Researcher: One glutamate on the target hydrogen-bonds to the backbone of three consecutive residues in our starting minibinder. The target is a lysozyme inhibitor LprI-like N-terminal domain-containing protein from Gammaproteobacteria.

Its sequence is: MRFLFSLTALLIAFQTYSDELPTCMENAQTQLEINQCAGINLLTVRSKLENLLEKIKYAYKSASPEFLTKLDVSQKAWEKSLKADMEMKYPLEDKRLQYGSVYPMCASGFESRLVLARIEFLKEWLKGHEDGDVCSGSIMHSYSIQRDCSDIGK

The 90-residue binder starts as: GVFRYMLEQLLALYAVVQALKAEGVDEELFQMIYEVLLDFIMRMFEVLDDSGVDLSDPEDVERFIEYLREVMRPYVEEFERLVEEARRRQ

The predicted pose of the binder on its target:
């Protein structure tokens, strides 16, 4: 019964991990500590996006080579856009001088919000579509996604 | 992947920092250790940004992770040195 508990444990682990992030900020007393907690949070949301992309690629590995190629293209374009948006918000070169000691906290927070938005967009491909959704495009039916995931551990 | 690796490295060092805080080590050394940890974070992002790594290519990711580990080794060594000093003064 490990595979049933493992799916539940995976969801619980993501929730538990997220709950630990507020503890870092709650214990932070200096700007240096706050900046570090913001960096941990940014890496956490970046890792979540990374894991989401791996899951989508695995679930869609037998679907369409065109989709997988265009997913990579879409992701590379998004990363360029993310960098451009960061530069647009913080355009000056000497970040500490221009934006102060809060800059790492503020920049990490802004990037984290952009990453979270990308995660929400891509989650649709793992949720899948239901019967009658005529606008699904490349999104697989939810049954197909669940069937493929249930075979991962076997 | 790259970000999971970076997160794992950061959390390992952060766990040590939390232990030192609970032990009540010298405040000046504790602040120096925190500064190295922030420098560690900022350097990892800088190396990633400069790398041009293709995150979609597993072989490129593996090569980058090995490179990152080597580049970051002096930061880990300085962190460990300061931790050893802080515990020695206990």
């Amino acid at each position: 019964m490990r595979f049933l508990f493992s799916l539940t444990a995976l969801l619980i682990a993501f929730q538990t991990y997220s709950d630990e992030l507020p503890t870092c900020m709650e214990n932070a007393q200096t700007q240096l500590e706050i900046n570090q907690c913001a960096g941990i949070n940014l890496l956490t949301v970046r890792s979540k996006l990374e894991n989401l992309l791996e899951k989508i690629k695995y679930a869609y590995k037998s679907a369409s080579p065109e989709f997988l190629t265009k997913l990579d293209v879409s992701q590379k374009a998004w990363e360029k856009s993310l960098k451009a948006d960061m530069e647009m918000k913080y355009p000056l070169e000497d970040k500490r001088l221009q934006y102060g000691s809060v800059y790492p906290m503020c920049a990490s927070g802004f990037e984290s919000r952009l990453v979270l938005a990308r995660i929400e967009f891509l989650k649709e491909w793992l949720k899948g579509h239901e019967d009658g959704d005529v606008c699904s495009g490349s999104i697989m039916h939810s049954y197909s996604i669940q069937r493929d995931c249930s075979d991962i551990g076997k | 992947g790259v970000f999971r690796y970076m997160l794992e490295q950061l959390l390992a060092l952060y766990a040590v920092v939390q232990a030192l805080k609970a032990e009540g080590v010298d405040e000046e050394l504790f602040q120096m250790i925190y500064e190295v940890l922030l420098d560690f974070i900022m350097r990892m992002f800088e190396v990633l940004d400069d790398s041009g790594v293709d995150l979609s290519d597993p072989e490129d990711v593996e090569r980058f992770i090995e490179y990152l580990r080597e580049v970051m080794r002096p930061y880990v060594e300085e962190f460990e040195r300061l931790v050893e000093e802080a515990r020695r003064r206990q």

Modeller: Every structure and binding verdict here comes from computation, not measurement. That glutamate, target Glu50, meets the start of binder helix 1.

Researcher: Binder Gly1 grazes target Glu50 and Glu54, Arg4 makes a backbone hydrogen bond to target Glu50, and Leu7 rests on target Leu43 and Thr44. After Gly1Arg/Arg4His/Leu7Val, is binding more or less avid?

Modeller: Far less, by prediction. No reliable pose emerges, so contacts cannot say which substitution is responsible.

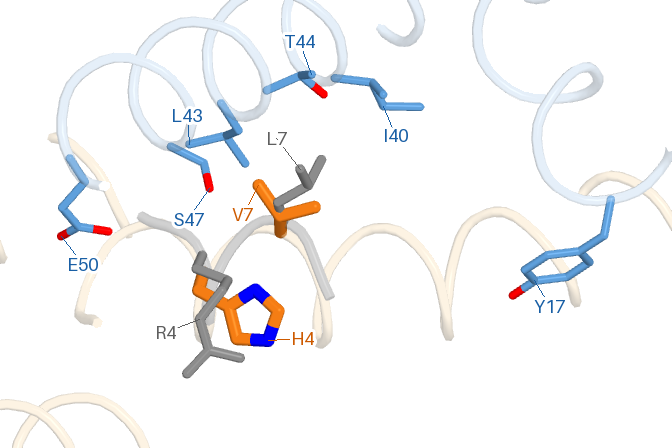
Leu7Val and Arg4His near target Leu43, Thr44 and Glu50, with old side chains gray, new ones orange and target residues blue. Only one of the repeated predictions is pictured each time, with dashes for its possible hydrogen bonds; the discussion ignores those that don't recur across predictions.

Researcher: Gly1Tyr alone, at that lightly touching tip: keep or toss?

Modeller: Toss; predicted binding worsens greatly. The tyrosine adds a backbone hydrogen bond to target Glu50, while binder Ser56 leaves target Asp72. These contacts hardly explain so large a drop.

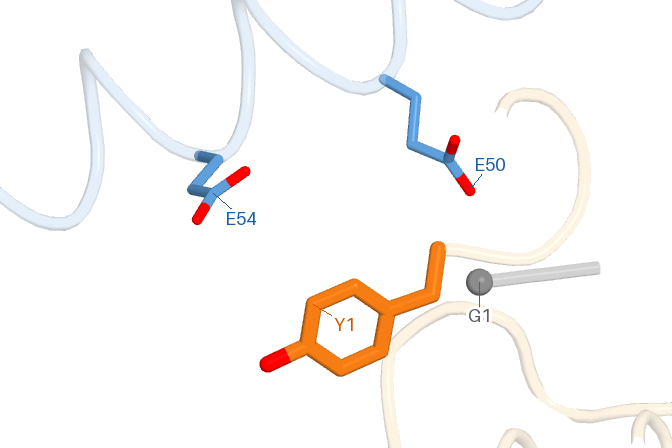
Gly1Tyr beside target Glu50 and Glu54.

Researcher: Leu48, in binder helix 2, has no steady contact. Is the binder improved by Leu48Tyr?

Modeller: It appears so in the model, and this becomes the reference, the design we build on. The tyrosine brushes target Arg46 and Glu79, and binder Asp49 gains a backbone hydrogen bond to target Lys83. A polar-tipped ring may suit those charged neighbours.

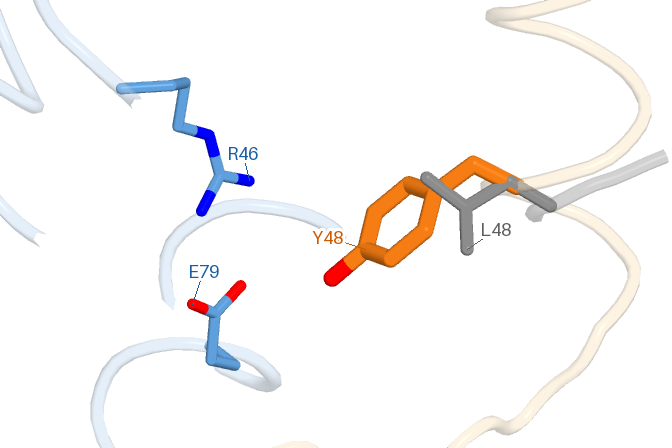
Leu48Tyr beside target Arg46 and Glu79.

Researcher: Arg73, in binder helix 3, also lacks a lasting partner. Does Arg73Gln bind less well than the reference?

Modeller: No, it is predicted to bind about as well. Glutamine finds no partner either, and the reference stays.

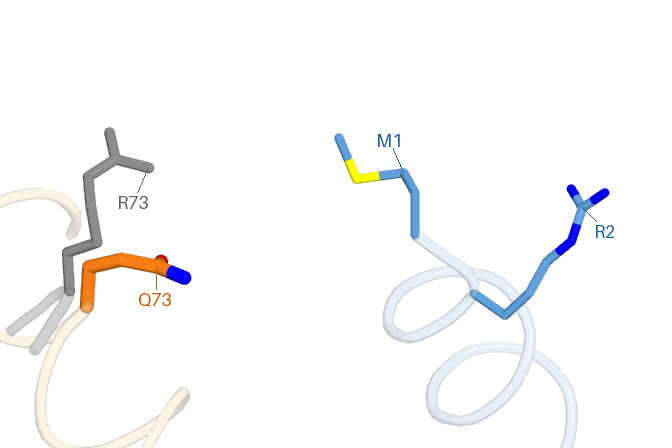
Arg73Gln with target Met1 and Arg2.

Researcher: Binder Phe3 lies against target Arg46 and Glu50, while binder Ala19 and Arg73 have no steady contacts. How avid is Phe3His/Ala19Glu/Arg73Lys?

Modeller: Much less avid, the prediction says. Histidine keeps those contacts and adds hydrogen bonds to target Ser47 and Glu50; the other two remain unengaged. Perhaps a larger, less polar ring fits better, though nothing isolates it.

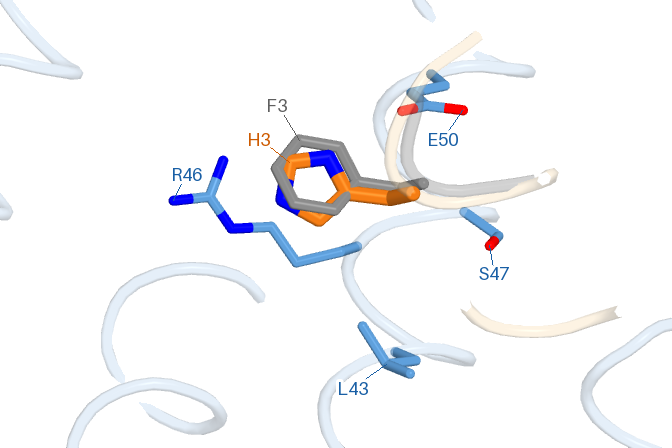
Phe3His among target Arg46, Ser47 and Glu50.

Researcher: Asp54, in a binder loop, forms a salt bridge with target Lys76. Asp54Pro: keep or toss?

Modeller: Toss; modelled binding worsens. Proline still touches the lysine but cannot pair with its charge, the likely cost. Binder Ser56 also loses target Asp72.

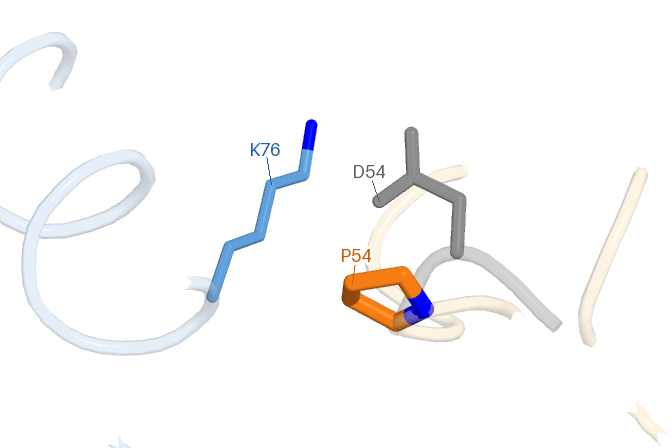
Asp54Pro beside target Lys76.

Researcher: Binder Leu7 sits on target Leu43, Ala15 grazes target Ala13, and Glu80 skims the target's first three residues. Does Leu7Ile/Ala15Lys/Glu80Val improve things?

Modeller: It appears not; predicted binding falls sharply. The pose shifts, with isoleucine reaching target Leu21, lysine meeting target Tyr17 and valine unengaged. That shift may cost more than the new contacts repay.

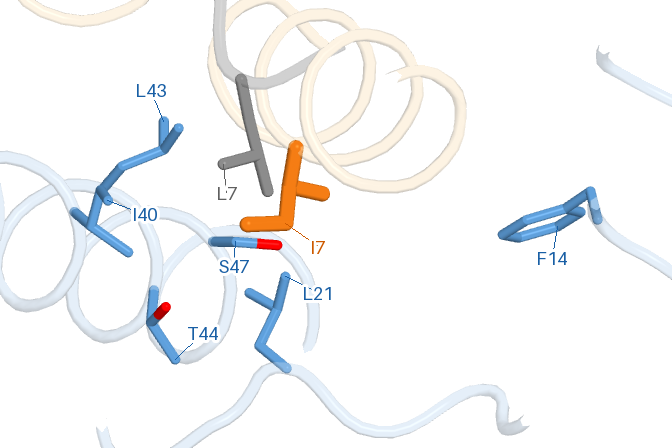
Leu7Ile near target Leu21, Leu43 and Thr44.

Researcher: Leu10, in binder helix 1, presses against target Ile40 and Leu43. Does Leu10Ala bind less well?

Modeller: No, it is predicted to bind better and becomes the reference. Alanine only skims those residues, but binder Tyr14 now meets target Gln36, and binder Ile41 moves onto target Gly39. A smaller side chain may let the helices settle more comfortably.

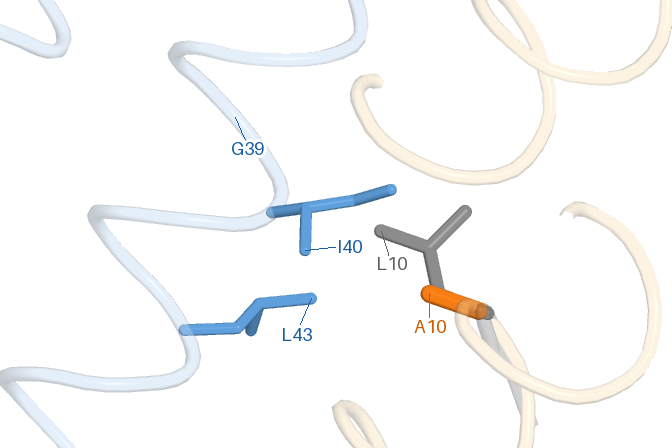
Leu10Ala facing target Gly39, Ile40 and Leu43.

Researcher: Tyr34, in binder helix 2, contacts target Leu32, Glu33 and Gln36, hydrogen-bonding to the last. Is Tyr34Phe more or less avid?

Modeller: Apparently neither; computed binding looks unchanged, so the reference stands. Phenylalanine keeps those neighbours, with a backbone hydrogen bond to target Gln36, suggesting the hydroxyl is dispensable.

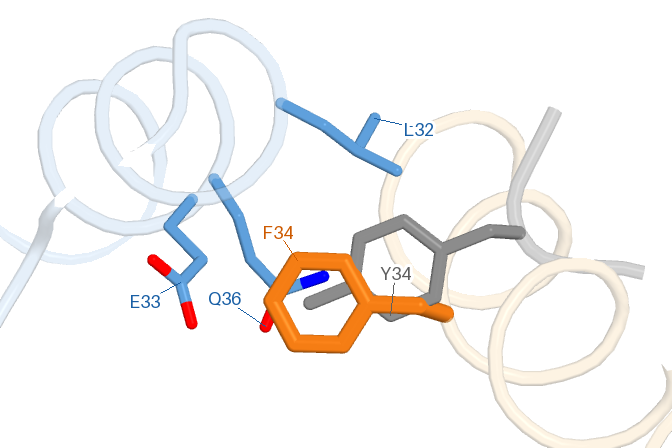
Tyr34Phe against target Leu32, Glu33 and Gln36.

Researcher: Binder Gly1 grazes target Glu50, Asp54 pairs with target Lys76, and Ser56 touches target Asp72. Gly1Arg/Asp54Gln/Ser56Arg: keep or toss?

Modeller: Toss; expected binding worsens. Binder Arg1 makes a backbone hydrogen bond to target Glu50, Gln54 lies against target Glu79, and Arg56 brushes target Lys76. Losing the salt bridge and bringing positive charge near that lysine could both hurt.

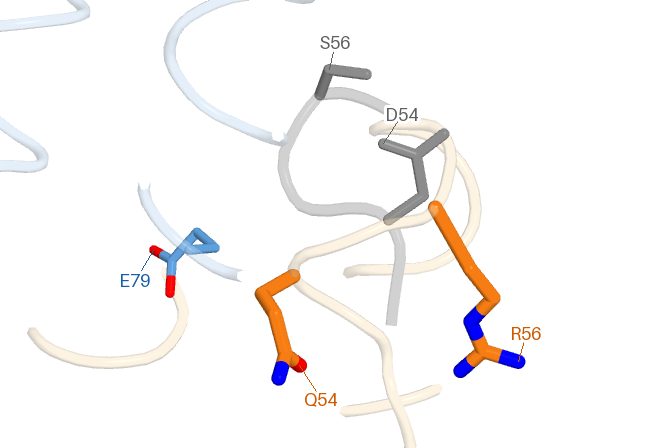
Asp54Gln and Ser56Arg near target Glu79, with the old binder laid onto the new pose.

Researcher: Leu38, in binder helix 2, leans on target Leu32 and Asn35. Is Leu38Thr an improvement?

Modeller: It appears not; predicted binding holds level, so leucine stays. Threonine keeps target Leu32 and hydrogen-bonds to target Gln36, perhaps offsetting lost packing.

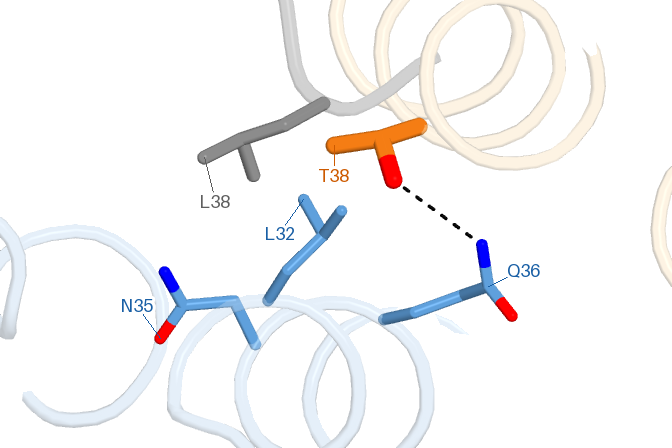
Leu38Thr near target Leu32, Asn35 and Gln36.

Researcher: Besides that leucine, binder Phe3 touches target Arg46, and binder Leu37 touches target Gln36. Does Phe3Tyr/Leu37Pro/Leu38His bind less well?

Modeller: No, about as well in the model; the reference stays. Tyrosine and proline preserve those contacts, and histidine reaches target Leu32, Gln36 and Pro104. Proline usually strains a helix, but no net penalty shows here.

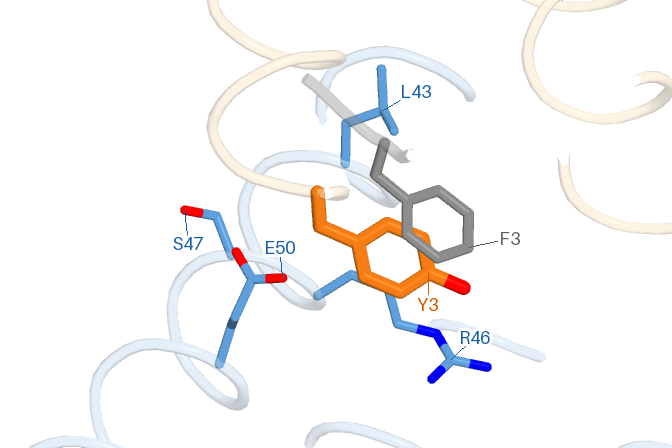
Phe3Tyr beside target Arg46 and Glu50.

Researcher: Binder Phe3 rests on target Arg46, Tyr34 covers target Leu32, Glu33 and Gln36, and binder Asp49 has its backbone bond to target Lys83. After Phe3Trp/Tyr34Ser/Asp49Trp, is binding more or less avid?

Modeller: More avid, the prediction suggests, making this the reference. Binder Trp3 spans target Leu43, Arg46 and Glu50, while binder Trp49 lies on target Leu82 and Lys83. Serine retains target Leu32, with a backbone hydrogen bond to target Gln36. The broad rings plausibly bury more surface, but no single substitution can take the credit.

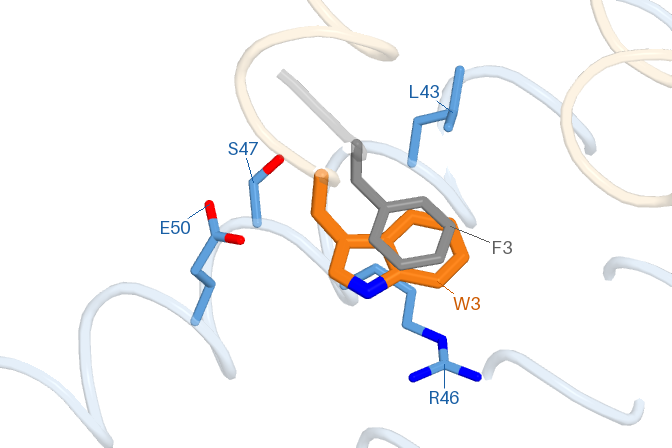
Phe3Trp among target Leu43, Arg46, Ser47 and Glu50.

Researcher: Binder Arg4 now hydrogen-bonds to target Tyr17 as well as Glu50. Binder Leu38 touches target Leu32, Asn35, Gln36 and Pro104, and binder Phe45 covers target Gly39, Leu42 and Leu43. Arg4Val/Leu38Val/Phe45Asn: keep or toss?

Modeller: Either; predicted binding is about the same, so the reference stands. Binder Val4 retains only the backbone bond, Val38 loses target Leu32, and Asn45 hydrogen-bonds to target Glu111. New polar contacts may balance the lost packing.

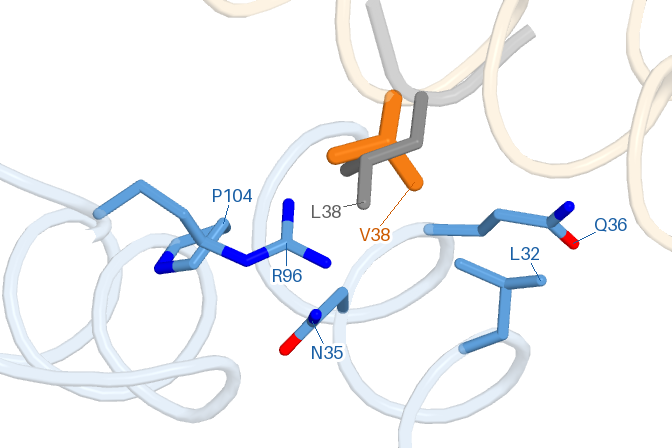
Leu38Val near target Leu32, Asn35, Gln36 and Pro104.

Researcher: Lys21, in binder helix 1, forms a salt bridge with target Glu33. Does Lys21Asn help?

Modeller: It appears not; modelled binding is unchanged, and lysine stays. Asparagine makes no steady contact, so that bridge probably contributes little.

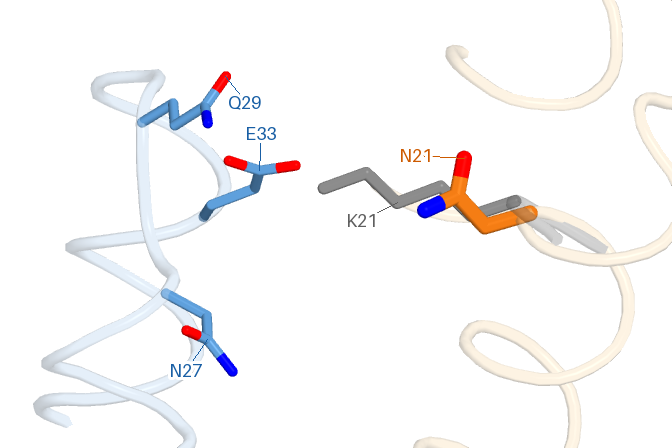
Lys21Asn near target Asn27, Gln29 and Glu33.

Researcher: Binder Arg4 bonds to target Tyr17 and Glu50, binder Ala10 skims target Ile40 and Leu43, and binder Asp54 pairs with target Lys76. Does Arg4Leu/Ala10Ser/Asp54Phe bind less well?

Modeller: No, just as well by prediction, leaving the reference in place. Leucine keeps the backbone bond, serine grazes target Leu43, and phenylalanine meets target Glu79 and Lys83. Binder Asp57 takes over the bridge to target Lys76, which may explain why replacing the aspartate is tolerated here.

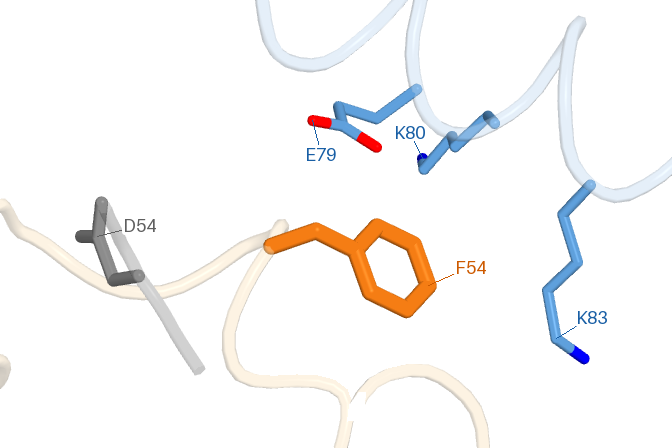
Asp54Phe near target Glu79, Lys80 and Lys83, with the old binder laid onto the new pose.

Researcher: Which design ranks highest overall?

Modeller: Phe3Trp/Leu10Ala/Tyr34Ser/Leu48Tyr/Asp49Trp, predicted to bind far better than the start: GVWRYMLEQALALYAVVQALKAEGVDEELFQMISEVLLDFIMRMFEVYWDSGVDLSDPEDVERFIEYLREVMRPYVEEFERLVEEARRRQ

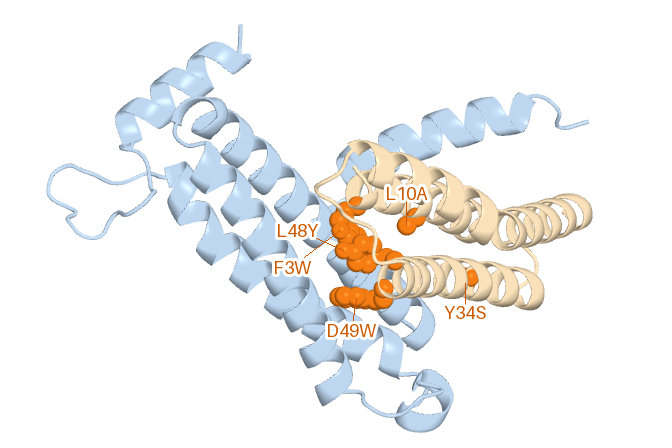
The final complex, target pale blue and binder pale orange, with side chains that differ from the start as orange spheres.

Researcher: What does this target want from a binder?

Modeller: The predictions favor backbone hydrogen bonds from binder positions 2 to 4 to target Glu50, with binder Met6, Leu7, Tyr14 and Ile41 covering the hydrophobic patch around target Ile40 and Leu43. On the binder, they favor a large aromatic at 3, a small residue at 10, tyrosine at 48 facing target Glu79, and a loop carboxylate for target Lys76. Tryptophans at 3 and 49 are supported only in combination, while positions 21, 34 and 38 tolerate variety.

They argue against a bulky residue at binder position 1 or leaving target Lys76 unpaired. Histidine at 3 and beta-branched residues at 7 also deserve caution, though each appears only alongside other substitutions.